Mutating a nanobody against acyl carrier protein

The target was acyl carrier protein from Gammaproteobacteria: MVNLDVIKKALEESGAAVDTEGLVLDKTFEEAGFDSLDMFNLFVELEQLTGHQVPDELIDELTSPAALIAYFSKLND

The starting nanobody, numbered sequentially along its chain, was: QVQLVESGGGLVQAGGSLRLSCAASGATFDFVVRTWFRQAPGKEREFVAAVISSNGHITYLPSVKGRFTISRDNAKNTVYLQMSSLKPEDTAVYYCGGLLGDPDDPNNVTDYWGQGTQVTVSS

Co-folded model of the target and the binder:
């Protein structure tokens, strides 16, 4: 299951330079200092962990940890 | 305990409108996010919309953007999905969901899911 700790770990493991300490559920990744390359790497890591790709049409819409967790929470029971 | 209950589904002709409701009960804290998903026969569940409670940010599946509107009535602890310009491909069971925050652990959320309401759009 994707939660905030999983997202933080995925950003760290994908090599993001920005500290994940400032990441909270309802603020955007951009507000926490992450850029588009960090987001691309995060989505790739989450796909490998979950088996579910974030569709291209949703990449620009899932801008916070809460939105991203909500997206993954109900895919494929 | 915490329950989410959808209502408002039914049969409607293409081009028509429906408003779905999702009432939450039993929660002592606010949901971090409220969502709608849908699942058509033989297909995987599909994200439709979400609203983040703290700031009102809304996400839509692009294929429904401009036709569907998610909204909230906090006094009733209810989320709505206003659907318009409905198409046969919108036919599905619509589920509401929510992530309930744990006041004792801000990194911990509990995922809740309703039982669904059928929407059928005829051509």
């Amino acid at each position: 299951m994707v939660n905030l700790d999983v997202i933080k770990k995925a950003l760290e493991e994908s090599g993001a330079a920005v500290d994940t300490e400032g990441l909270v559920l309802d603020k955007t990744f951009e507000e926490a200092g992450f850029d588009s390359l960090d987001m691309f790497n995060l989505f790739v890591e989450l796909e490998q962990l979950t088996g579910h790709q974030v569709p291209d049409e949703l990449i620009d819409e899932l801008t916070s940890p809460a939105a991203l967790i909500a997206y993954f929470s109900k895919l494929n029971d | 305990q915490v329950q989410l209950v959808e209502s408002g589904g039914g049969l409607v002709q293409a081009g028509g409108s429906l408003r779905l409701s999702c009432a939450a009960s039993g929660a002592t804290f606010d949901f971090v996010v409220r969502t709608w998903f849908r699942q058509a026969p033989g297909k995987e569940r599909e994200f439709v919309a979400a609203v983040i409670s703290s700031n009102g940010h809304i996400t839509y599946l692009p294929s429904v953007k401009g036709r569907f509107t998610i909204s909230r009535d906090n006094a009733k602890n209810t989320v709505y999905l206003q659907m318009s310009s409905l198409k046969p491909e919108d036919t599905a069971v619509y589920y509401c969901g929510g992530l309930l925050g744990d006041p004792d652990d801000p990194n911990n959320v509990t995922d809740y899911w309703g039982q669904g309401t059928q929407v059928t759009v005829s051509s």

All structures and binding effects were computed rather than measured.

With T35Y+Y112N, the binder was predicted to hold the target less firmly. In CDR1, Y35 only grazed the target's S73 and K74, much as threonine had grazed A70 and K74. In CDR3, N112 lost the backbone hydrogen bond to K74. The starting design remained the incumbent.

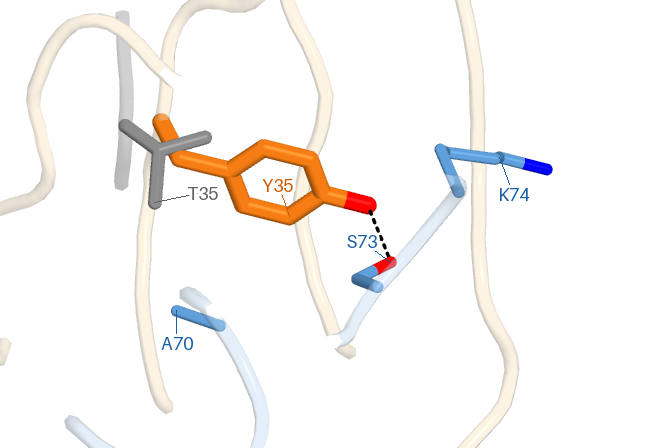
T35Y beside A70, S73 and K74, with the old side chain gray, the new one orange and target residues blue. These views use one predicted model apiece and draw its polar contacts as dashes; only those that persist from model to model count as bonds in the text.

The predicted effect of G101Q was stronger binding. Glycine at this CDR3 position had made no lasting contact, whereas glutamine rested against the target's L25, probably covering hydrophobic surface with its methylene groups. This candidate became the incumbent.

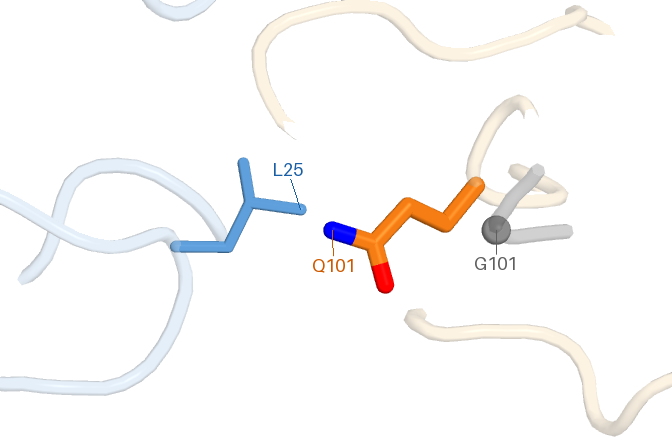
G101Q beside the target's L25.

The model indicated that I58V+Y112I weakened the interface, and both were dropped. Valine in CDR2 gave up a faint contact with the target's E61, and the binder's D111 came near the like-charged target D77. Position 112 again lost its backbone bond to K74, hinting that the tyrosine ring helped position the main chain.

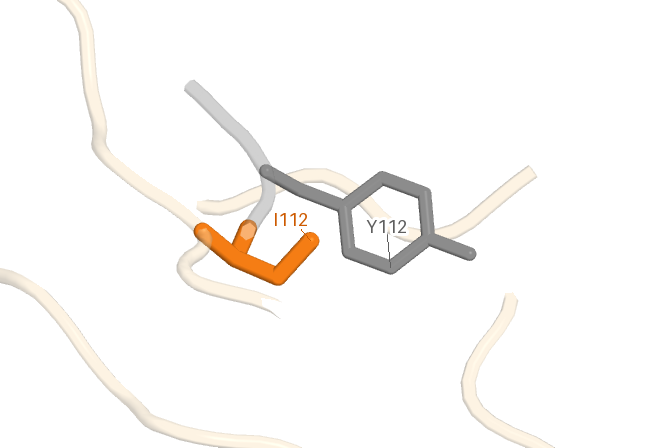
Y112I, with no target residue close enough to be drawn.

Judged against the incumbent, L99Y+N107F greatly diminished predicted binding, and was discarded. Y99 in CDR3 kept the target's I69 and traded A70 for a hydrogen bond to S73. F107 touched target L4 and K8 but lost asparagine's hydrogen bonds to D5 and the L4 backbone. The binder's D111 also lost its salt bridge to K74. The two rings may have been too bulky.

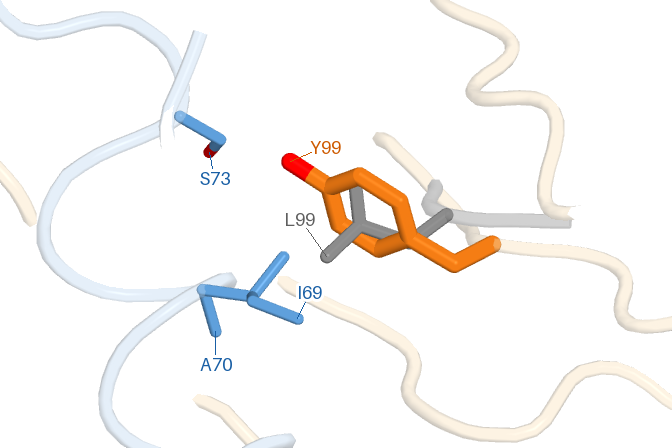
L99Y beside the target's I69, A70 and S73.

The N107V+D111S variant was predicted to associate more readily, and became the incumbent. V107 lost the hydrogen bond to the target's D5 but kept both the backbone pairing with L4 and the packing against L4 and D5. Beta-branched residues favor an extended backbone, which may have suited that pairing. S111 merely brushed target M1 and S73, so the salt bridge to K74 appeared dispensable. Neither mutation was tested alone.

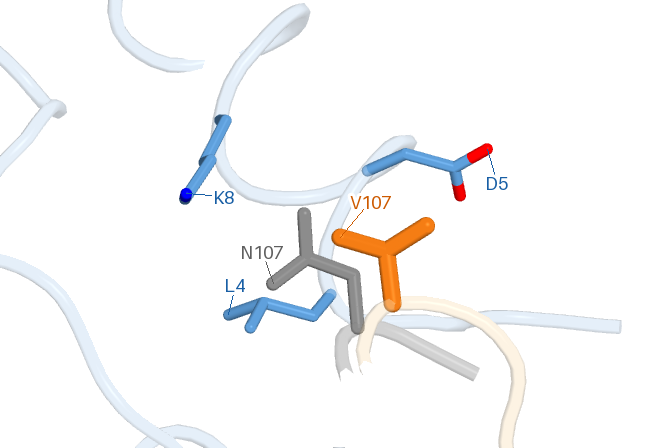
N107V beside the target's L4, D5 and K8.

H57R was expected to leave binding about unchanged, and was not kept. Histidine in CDR2 had skimmed the target's E61 and T63, and arginine skimmed D26, T28 and T63. Despite the nearby acids, no salt bridge formed.

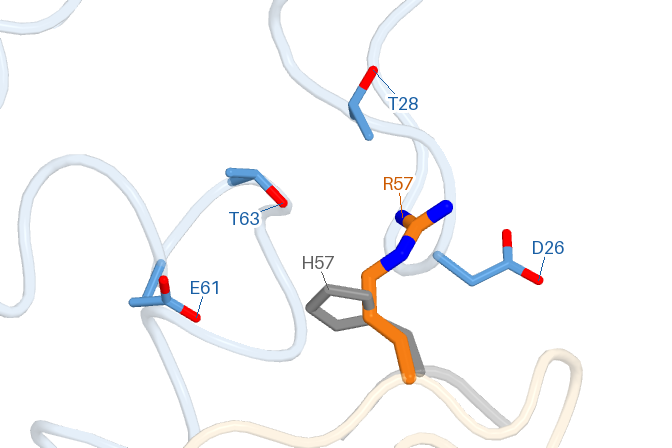
H57R among the target's D26, T28, E61 and T63.

With T35N+L99I, the modelled binder held the target more firmly. Threonine had made only glancing contacts, while N35's longer amide side chain hydrogen-bonded to the target's S73. I99 preserved leucine's hydrophobic packing on the helical I69 and A70, and the binder's N108 gained a hydrogen bond to target N3. The pair entered the incumbent, though its contributions could not be separated.

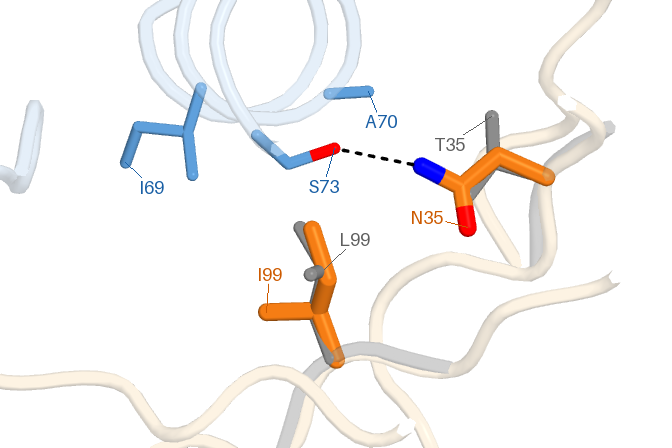
L99I and T35N beside the target's I69, A70 and S73.

The computed effect of Q101L+V107T was weaker binding, so neither was retained. L101 still lay against the target's L25, and T107 kept valine's contacts with L4 and D5, including the backbone pairing. The contacts did not explain the decline.

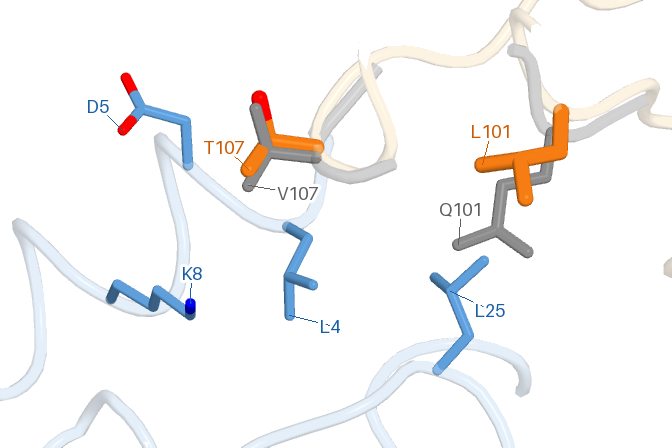
V107T and Q101L with the target's L4, D5, K8 and L25.

According to the model, S111Y weakened the interface severely, and it was set aside. Serine had scarcely reached the target's S73, whereas tyrosine pressed on M1 and S73 and hydrogen-bonded to the V2 backbone. These added contacts did not account for the loss, though a large ring may have fitted poorly beside the target's N-terminus.

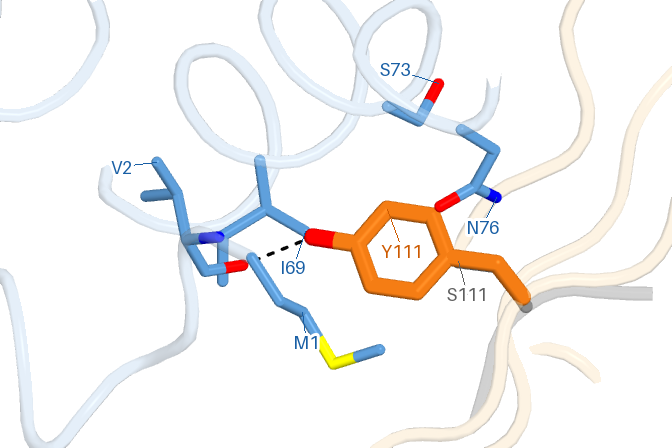
S111Y among the target's M1, V2, I69, S73 and N76.

Relative to the incumbent, I52V+T59S made little difference to predicted binding, and was not adopted. In CDR2, V52 kept the target's A66 and exchanged A67 for D26. S59 left target L62 to contact E61 and bond to its backbone. Meanwhile, CDR3 lost its hydrogen bonds to L4 and N3, so gains and losses may have cancelled.

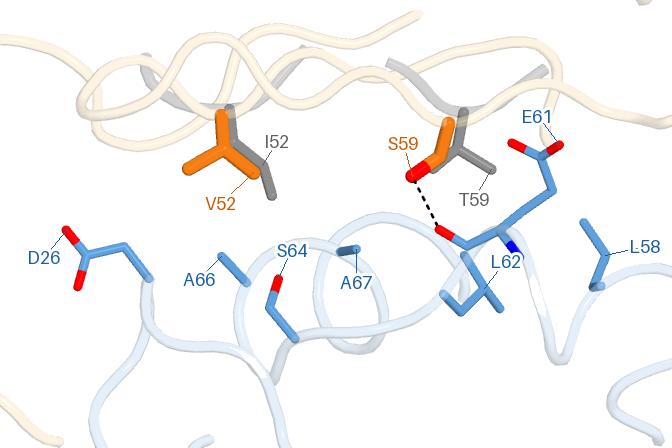
I52V and T59S with the target's D26, L58, E61, L62, S64, A66 and A67.

The N35T+N108L variant was predicted to associate less readily, and the incumbent stood. Restoring threonine removed the hydrogen bond to the target's S73, and leucine, having no polar group in its side chain, lost the one to N3. New packing of the binder's V109 on N3 apparently did not compensate.

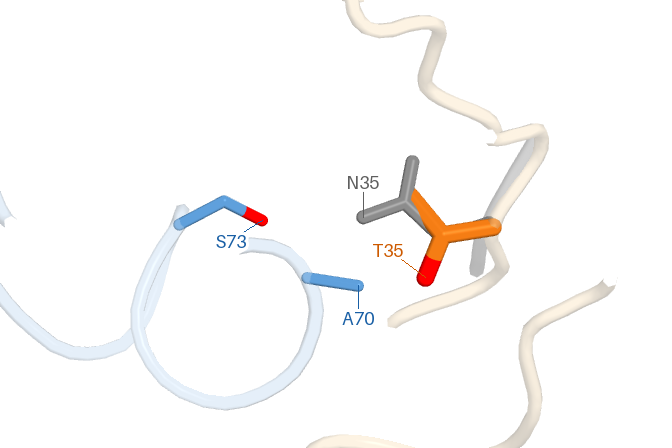
N35T beside the target's A70 and S73.

V32M+V107L was expected to weaken binding greatly, and was rejected. M32 in CDR1 settled on the target's L25, which valine had only brushed. L107 still touched target L4 but lost the backbone pairing and the D5 contact, while the binder's N108 let go of N3. As with phenylalanine, a larger hydrophobic residue at 107 may have displaced the loop.

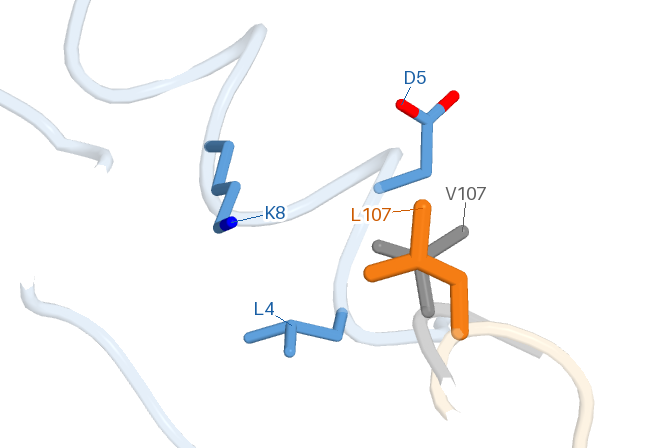
V107L beside the target's L4, D5 and K8.

With T59S alone, the binder was predicted to hold the target about as firmly, so T59 stayed. Serine again exchanged the target's L62 for packing and a backbone hydrogen bond at E61, and the binder's Y60 also bonded to E61. This result suggested that the earlier I52V had been roughly neutral too.

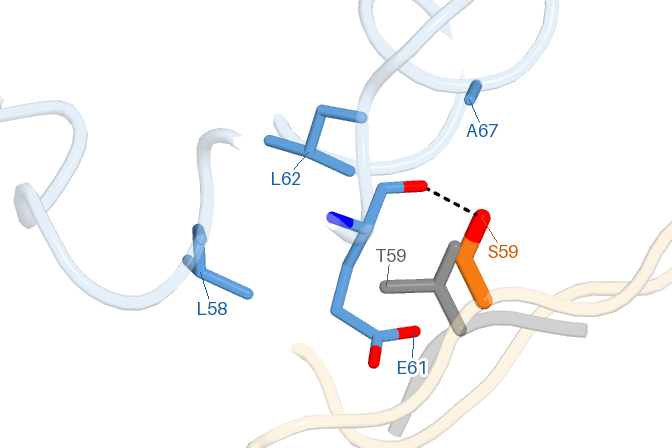
T59S among the target's L58, E61, L62 and A67.

The modelled effect of N55D+V107T was neither stronger nor weaker binding, and the incumbent was unchanged. Aspartate in CDR2 lost asparagine's hydrogen bond to the target's D26 backbone, at no evident cost. T107, close to valine in shape, again preserved the L4 and D5 contacts. Its tolerance here pointed to Q101L as the likelier cause of the earlier decline.

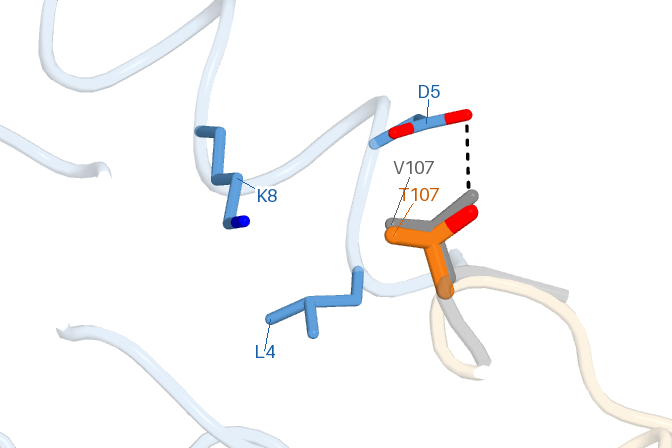
V107T beside the target's L4, D5 and K8.

The model indicated that I52F+P106F weakened the interface drastically, and both were abandoned. I52 had nestled against the target's A66 and A67, and P106 in CDR3 had grazed L4. The variant could not be placed reliably on the target, so any explanation was tentative: a ring might have crowded the alanines, or losing proline might have loosened the loop.

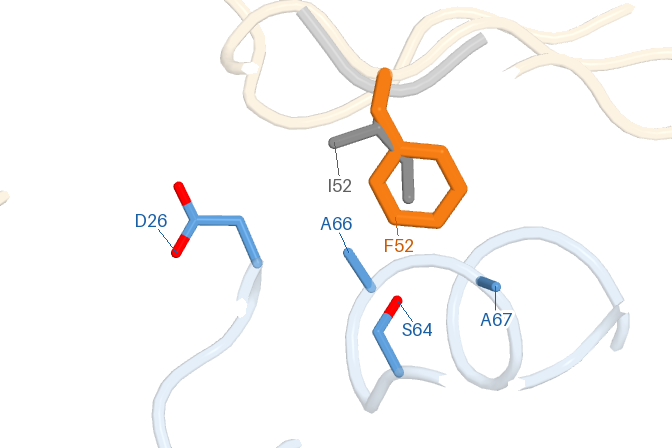
I52F laid onto the incumbent's pose, with the target's D26, S64, A66 and A67.

Compared with the incumbent, Q101R sharply diminished predicted binding, and was not kept. Glutamine had rested on the target's L25, but the arginine variant yielded no trustworthy binding geometry. A longer, charged side chain may have been ill suited to this hydrophobic spot.

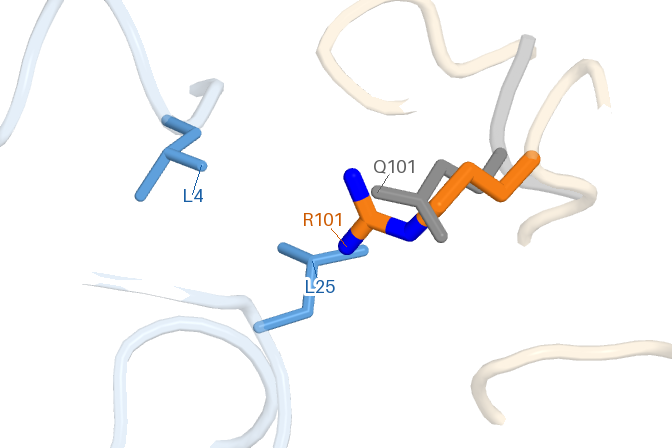
Q101R laid onto the incumbent's pose, with the target's L4 and L25.

The best design overall carried T35N+L99I+G101Q+N107V+D111S. It was predicted to bind far better than the start, through a confidently modelled interface.

Its sequence was: QVQLVESGGGLVQAGGSLRLSCAASGATFDFVVRNWFRQAPGKEREFVAAVISSNGHITYLPSVKGRFTISRDNAKNTVYLQMSSLKPEDTAVYYCGGILQDPDDPVNVTSYWGQGTQVTVSS

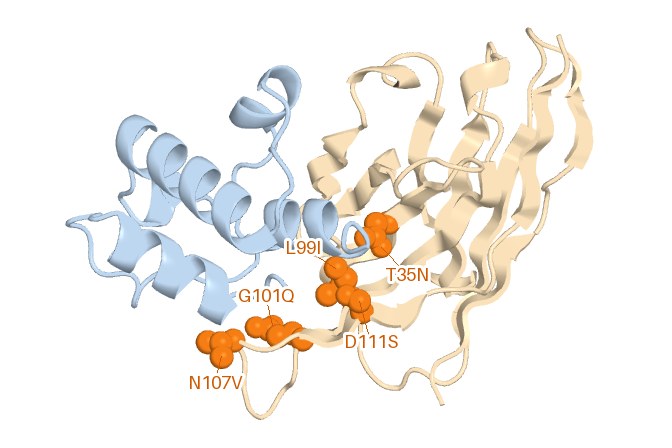
The final complex, with the target pale blue, the binder pale orange and the mutated side chains as orange spheres.

The predictions favored a binder that covered the target's helix from A66 to S73 with aliphatic residues at 33, 52 and 99, and offered S73 a hydrogen bond from N35. The framework shared the load: the binder's F37, F47, Y95 and W113 packed along target residues A70 to L75, while its R45 and K65 formed salt bridges with D77 and E61. These framework residues were never varied.

In CDR3, the predictions favored a small beta-branched residue at 107, valine or threonine, pairing with the target's L4 backbone. The best design also had N108 bonding to target N3, glutamine at 101 against L25, and a small serine at 111. Conservative changes at binder positions 52, 55, 57 and 59 brought little predicted change.

The predictions argued against arginine and probably leucine at 101, and against tyrosine at 111. Less certainly, since these mutations came in pairs, they disfavored replacing Y112, enlarging 107, or placing aromatic rings at 35, 52, 99 or 106. Side chains that fitted compactly and preserved the backbone contacts generally fared better than those that simply touched more of the target.